Target, a DUF3347 domain-containing protein from Flavobacterium: MKNLIIAFSLFFAVGASAQAKKQLTPAKATPKAAVVAAPKLTNLEKAQKNVADLNAFIPLSAEKQATFTELFTTKYKMLEGAGDSADRKQIISYQIARKIEASIDAESFEKIKSNETLFQKLTN

Starting nanobody, numbered sequentially along the chain: EVQLVESGGGLVQPGGSLRLSCAASGYTSSIQEMGWYRQAPGKGREFVAAINGVGNADYADSVKGRFTISRDNSKNTVYLQMNSLRAEDTAVYYCAAATYYSIDSRYWGQGTQVTVSS

Co-folded model of the target and the binder:
Amino acid sequence: MKNLIIAFSLFFAVGASAQAKKQLTPAKATPKAAVVAAPKLTNLEKAQKNVADLNAFIPLSAEKQATFTELFTTKYKMLEGAGDSADRKQIISYQIARKIEASIDAESFEKIKSNETLFQKLTN
Amino acid sequence: EVQLVESGGGLVQPGGSLRLSCAASGYTSSIQEMGWYRQAPGKGREFVAAINGVGNADYADSVKGRFTISRDNSKNTVYLQMNSLRAEDTAVYYCAAATYYSIDSRYWGQGTQVTVSS
């Protein structure tokens, strides 16, 4: 649902070339913002996607959702600082996994670890 | 390669205190983080506290403010000071050491029993 909604929303927003398309007035063009790169997600937006995926798998209280939003926002900032360093990324992944472990009950953590696709999304 | 030996468990009254110790031996220069976990009967092994080589500590919410983890780098030993103990703290406490940056590749001690009896 969340991933589908995002893709569905992008499709609808893109289908809105209506807001821009015709007026291509002028074409000659002034390029409309034609060289606008694809939307980039902020670290907060990426973290919110992580929380949404986690919450869909194991329902979280509002307090826990806030805790994990901060944790995942910090993850993405740490990853920016790691650049292409595989060693630093591995250290970050370990640190994030341990902070998830510290923030949730043991049974829930084992479920998250057993979902390899989700676990990799949350820790990378 | 790494052995962990816990000590300090025992029987204590609610509100009491215990101090657990975990001595690491073997290839201890590879240890990146040490910590404590606990397992009550019929439950999974639950995180309690961890401390890394630079002294940054982390705690489960259920023990924050009551438990303190510390380390003595000269002896490759970590301690868990447990104050204001409650019946729900009753468990076998395990020391863990992470020698590789992987949550699944940790060494474990044999465990020490902590019993909080009203």

The site centers on a helical stretch of the target, where I91, Y94 and A97 offer nonpolar surface beside the charged R98, K99 and E101. The nanobody meets it with its three CDR loops and with framework residues Y37 and F47. All structures and binding outcomes here come from computation rather than measurement. Each mutant is built on and compared with the template, the best design so far.

The first mutant carries Y100I, S102R and D104G in CDR3. Y100 grazes target Q90, S102 grazes target Y94, and D104 forms a salt bridge with target K113. The set is predicted to be tolerated, with about the same affinity, and the template stays. I100 and R102 only brush Y94, and G104 has no steady contact. The K113 bridge thus seems dispensable, though new hydrogen bonds from the framework may offset its loss.

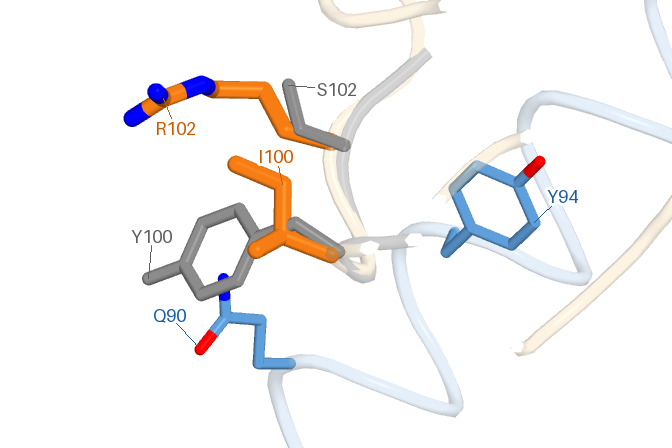
Y100I and S102R near target Q90 and Y94, with old side chains gray, new ones orange and target residues blue. These views use one predicted model apiece and draw its polar contacts as dashes; some don't hold up in repeat predictions, and the text doesn't count them.

Next come Q32Y, V54G and D104N. Of the old residues, only D104 holds the target, through K113. Predicted affinity is far lower, and no reliable binding mode emerges. Since the previous mutant does without that bridge, the contacts do not explain the result.

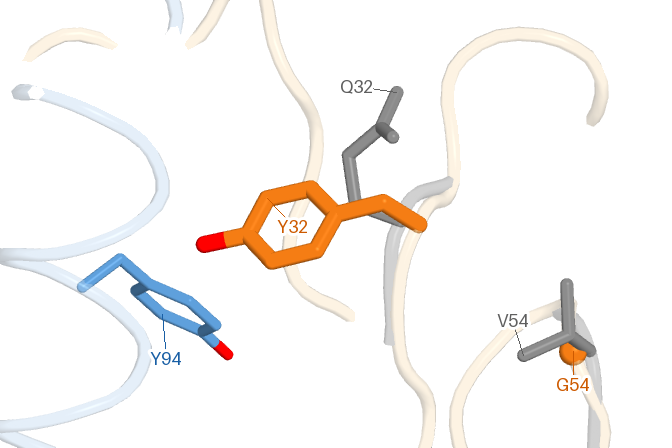
Q32Y and V54G, laid onto the template's pose, with target Y94.

Y100F, Y101R and R106H alter the lightly engaged Y100, the Y101 ring that lies against target Q90, I91 and Y94, and the arginine paired with target E101. The combination is expected to hurt badly. The complex is too uncertain to read, but putting a charge on a largely nonpolar patch while removing a salt bridge could account for the loss.

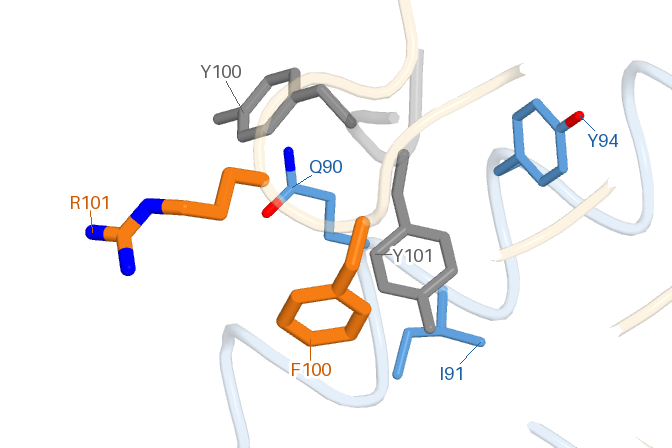
Y100F and Y101R, overlaid on the template's pose, with target Q90, I91 and Y94.

Another mutant combines E33N, A98S and S102V. Binder E33 hydrogen-bonds to target Y94, pairs with target R98 and rests against both, while A98 and, faintly, S102 touch Y94. These replacements are predicted to be severely damaging, leaving no dependable pose. Asparagine is shorter than glutamate and uncharged, so the R98 bridge is a plausible casualty, although the more polar S98 may contribute.

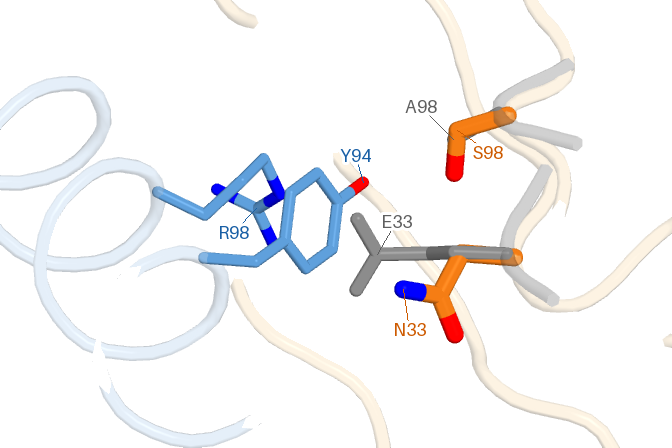
E33N and A98S, placed on the template's pose, with target Y94 and R98.

D58G removes a CDR2 carboxylate that bridges to target R98 and K99. Predicted affinity falls steeply. G58 makes no lasting contact, and because this replacement stands alone, it suggests that an acid facing these basic residues is an important anchor.

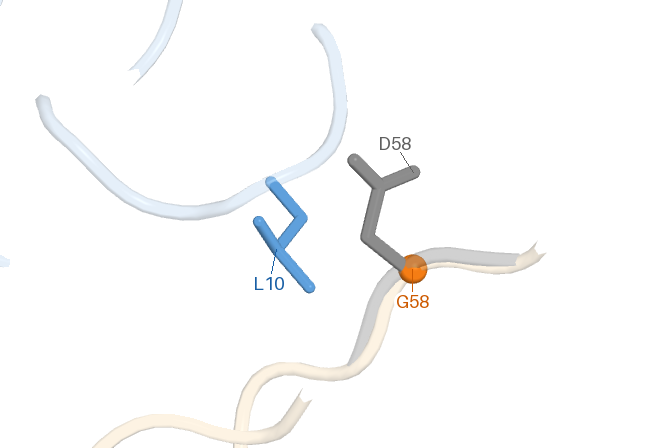
D58G, with the old binder laid onto the new pose and target L10 drawn.

Y101H shrinks the ring that covers target Q90, I91 and Y94. The change is expected to help, and this mutant becomes the template. H101 hydrogen-bonds to Q90, including a backbone bond, while binder Y100 settles against I91 and Y94. The likely benefit is a polar contact gained while a neighbor takes over the packing.

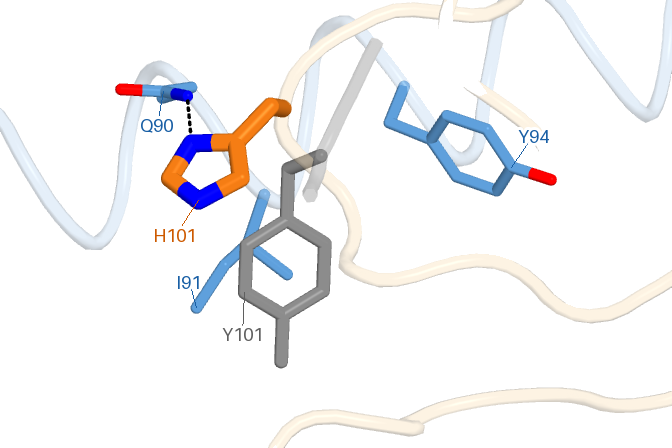
Y101H beside target Q90, I91 and Y94.

S102D, I103L and D104W follow. S102 skims target Y94, I103 lies against target Y94, A97, R98 and F109, and D104 pairs with K113. Predicted affinity is lower, so the template is kept. The binder shifts, bringing L103 onto Q90, I91 and Y94, and W104 onto S93, Y94, A97 and F119. D102 finds no partner, and the D58 bridge to R98 opens. Such costs may outweigh the new packing.

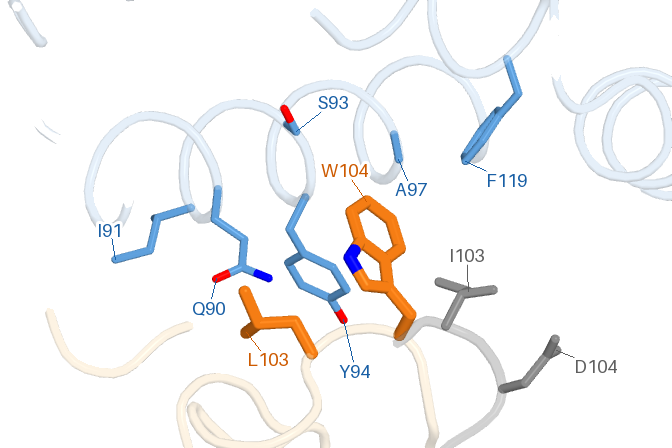
I103L and D104W near target Q90, I91, S93, Y94, A97 and F119, with the old binder laid onto the new pose.

The next mutant has A57P, Y100P, S102T and D104G. A57 has no steady contact, Y100 covers target I91 and Y94, S102 brushes Y94, and D104 bridges to K113. Together they are expected to hurt greatly. P100 makes a backbone hydrogen bond to Q90 but gives up the ring's packing, and the other new residues contribute little. The prolines may also constrain their loops unfavorably.

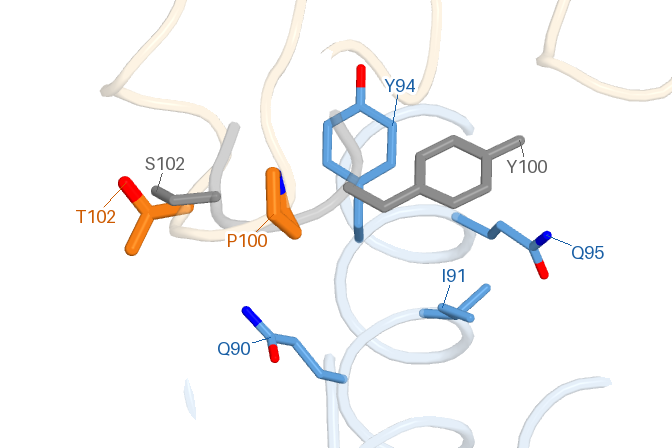
Y100P and S102T with target Q90, I91, Y94 and Q95.

A98V now accompanies I103L and D104W. Binder A98 touches target Y94, I103 occupies the surface around A97, and D104 pairs with K113. This set is predicted to be advantageous and becomes the template. The pose shifts, with L103 and W104 packing as in the earlier tryptophan mutant, V98 against Y94, and binder Y37 hydrogen-bonding to target R98. The two tryptophan mutants differ only at 98 and 102, so valine's extra nonpolar bulk, the absence of D102, or both probably decide the outcome.

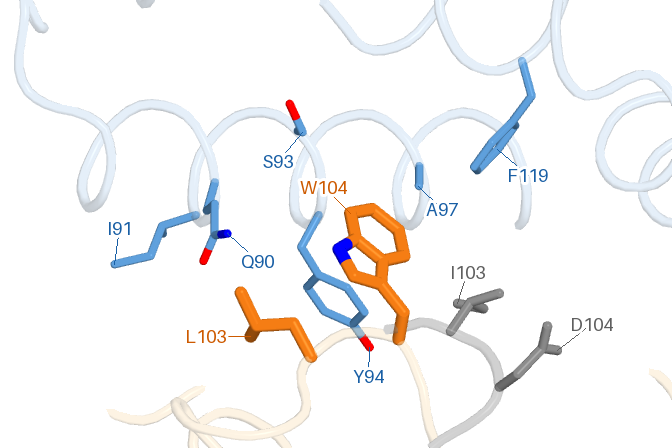
I103L and D104W with target Q90, I91, S93, Y94, A97 and F119, the old binder being laid onto the new pose.

V54D, V98E, L103I and W104D replace a valine with no steady contact and the nonpolar residues gathered around target Y94. Predicted affinity drops sharply. D104 regains K113, and I103 moves to target A97, F109 and K113, leaving E98 against the Y94 ring. Restored salt bridges apparently cannot repay the lost tryptophan packing and a charge beside an aromatic surface.

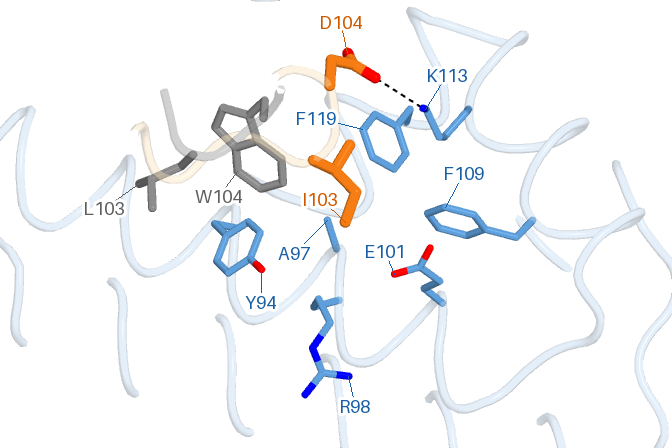
L103I and W104D near target Y94, A97, R98, E101, F109, K113 and F119, with the old binder laid onto the new pose.

In the mutant with E33Q, A50V and L103I, the outgoing glutamate holds target Y94 and R98, the alanine abuts R98, and the leucine covers Q90, I91 and Y94. The set is predicted to be highly damaging, and no convincing complex forms. Glutamine keeps glutamate's length but not its charge, again implicating the R98 bridge, though either branched newcomer might also fit poorly.

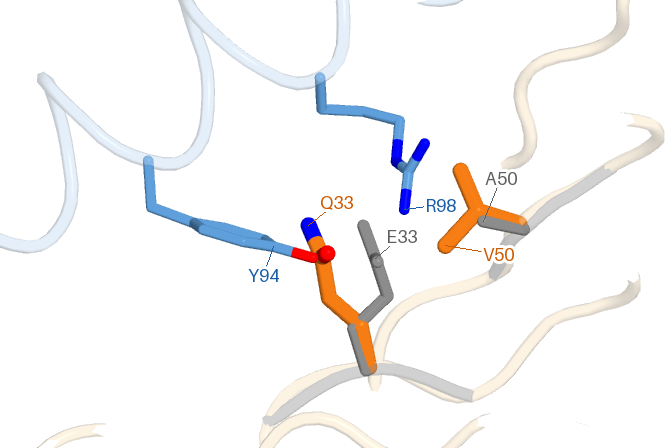
E33Q and A50V, superimposed on the template's pose, with target Y94 and R98.

Q32F, N52D, Y59T and H101Y act on lightly engaged positions. Q32 grazes target I91, Y59 grazes target A102, and neither N52 nor, in this template, H101 has a steady contact. Predicted affinity is higher, and all four are carried forward. F32 lies against target I91, Y94 and Q95, whereas D52 and T59 only brush the surface and Y101 stays free. The phenyl ring is the likeliest contributor, although it is not tested alone, and binder D61 also gains a backbone hydrogen bond with A102.

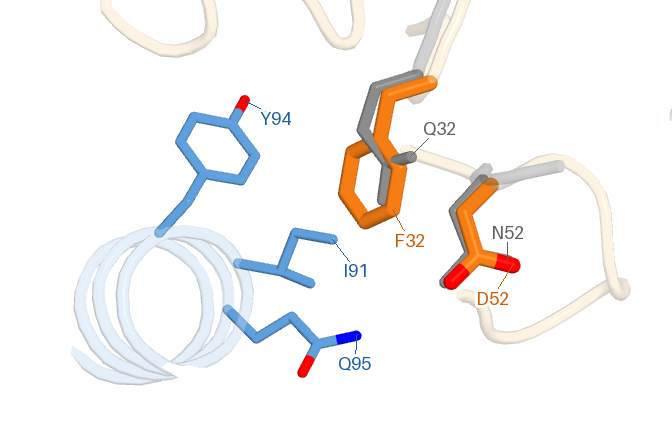
Q32F and N52D beside target I91, Y94 and Q95.

E33I, Y100T and L103T remove the acid that holds target Y94 and R98, a tyrosine now without steady contact, and the leucine on Q90, I91 and Y94. They are expected to hurt severely, and the binder has no trustworthy placement. Isoleucine cannot supply glutamate's polar bonds, and threonine offers less nonpolar surface than leucine, so either could be responsible.

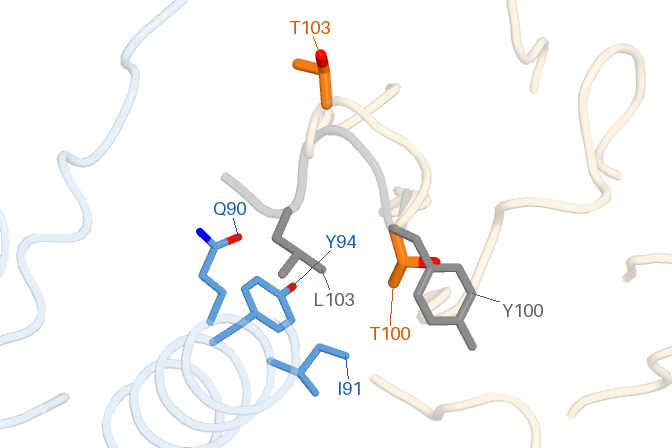
L103T and Y100T, laid onto the template's pose, with target Q90, I91 and Y94.

R106D reverses the charge of a residue that hydrogen-bonds to target Y94 and sits near the similarly charged target R98. Predicted affinity is much lower, with no reliable pose. Relieving that repulsion might seem useful, but aspartate is probably too short to keep the hydrogen bond and may be repelled by target E101.

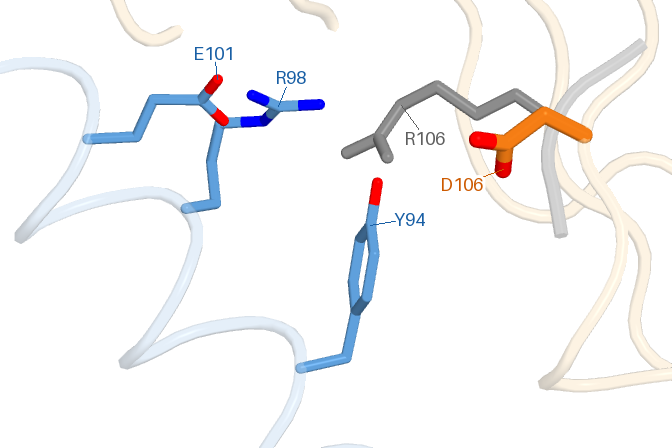
R106D, overlaid on the template's pose, with target Y94, R98 and E101.

F32W, L103E, W104L and S105N change the residues covering target I91 and Y94, including the tryptophan that also reaches L4, S93, A97 and F119, plus a serine that grazes target M1. The mutant is predicted to bind far more weakly. In a shifted pose, W32 keeps the partners of F32, but E103 only skims Q90, L104 rests on Q90 and Y94, and N105 is free. Reduced nonpolar coverage by CDR3 is the probable cause.

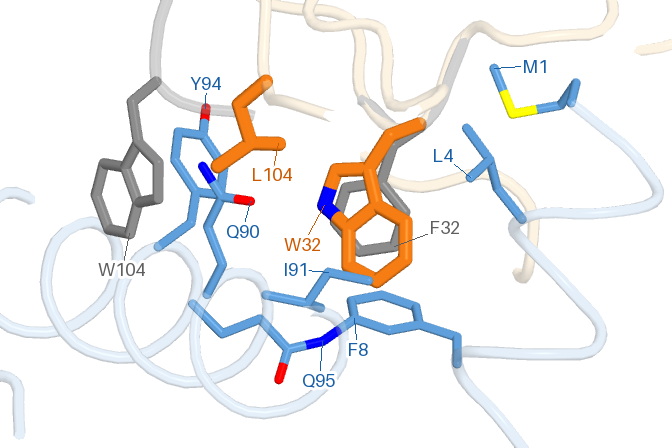
W104L and F32W near target M1, L4, F8, Q90, I91, Y94 and Q95, with the old binder laid onto the new pose.

The best design overall carries Q32F, N52D, Y59T, A98V, I103L and D104W, with position 101 back to tyrosine. Its interface is modelled with confidence, and its predicted affinity is far higher than that of the start.

Final nanobody: EVQLVESGGGLVQPGGSLRLSCAASGYTSSIFEMGWYRQAPGKGREFVAAIDGVGNADTADSVKGRFTISRDNSKNTVYLQMNSLRAEDTAVYYCAAVTYYSLWSRYWGQGTQVTVSS

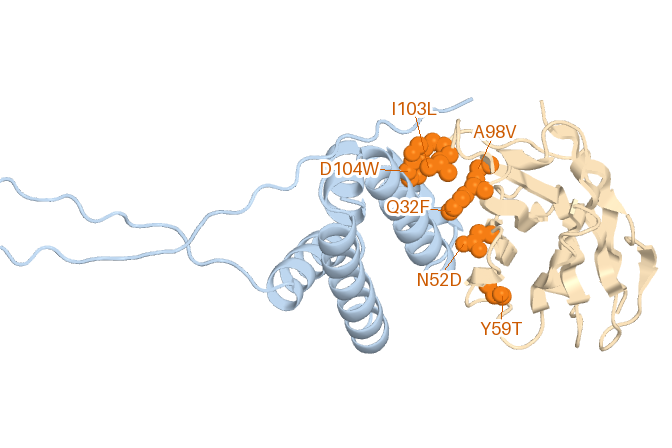
The final complex, with the target pale blue, the binder pale orange and side chains that differ from the start as orange spheres.

The predictions favor a binder that surrounds target Y94 and its neighbors with nonpolar side chains: an aromatic ring at 32, valine at 98, leucine at 103 and tryptophan at 104, which extends to A97 and F119. They also favor acids at binder 33 and 58, facing target R98 and K99, and a long hydrogen-bond donor, arginine, at 106. Framework Y37, F47 and D61 complete the interface along target R98 to S103.

Single replacements argue most directly against removing D58 or making 106 acidic. Evidence from combined replacements also discourages neutralizing E33, placing acids at 98, 102 or 103, and giving up the tryptophan's packing for a salt bridge to target K113.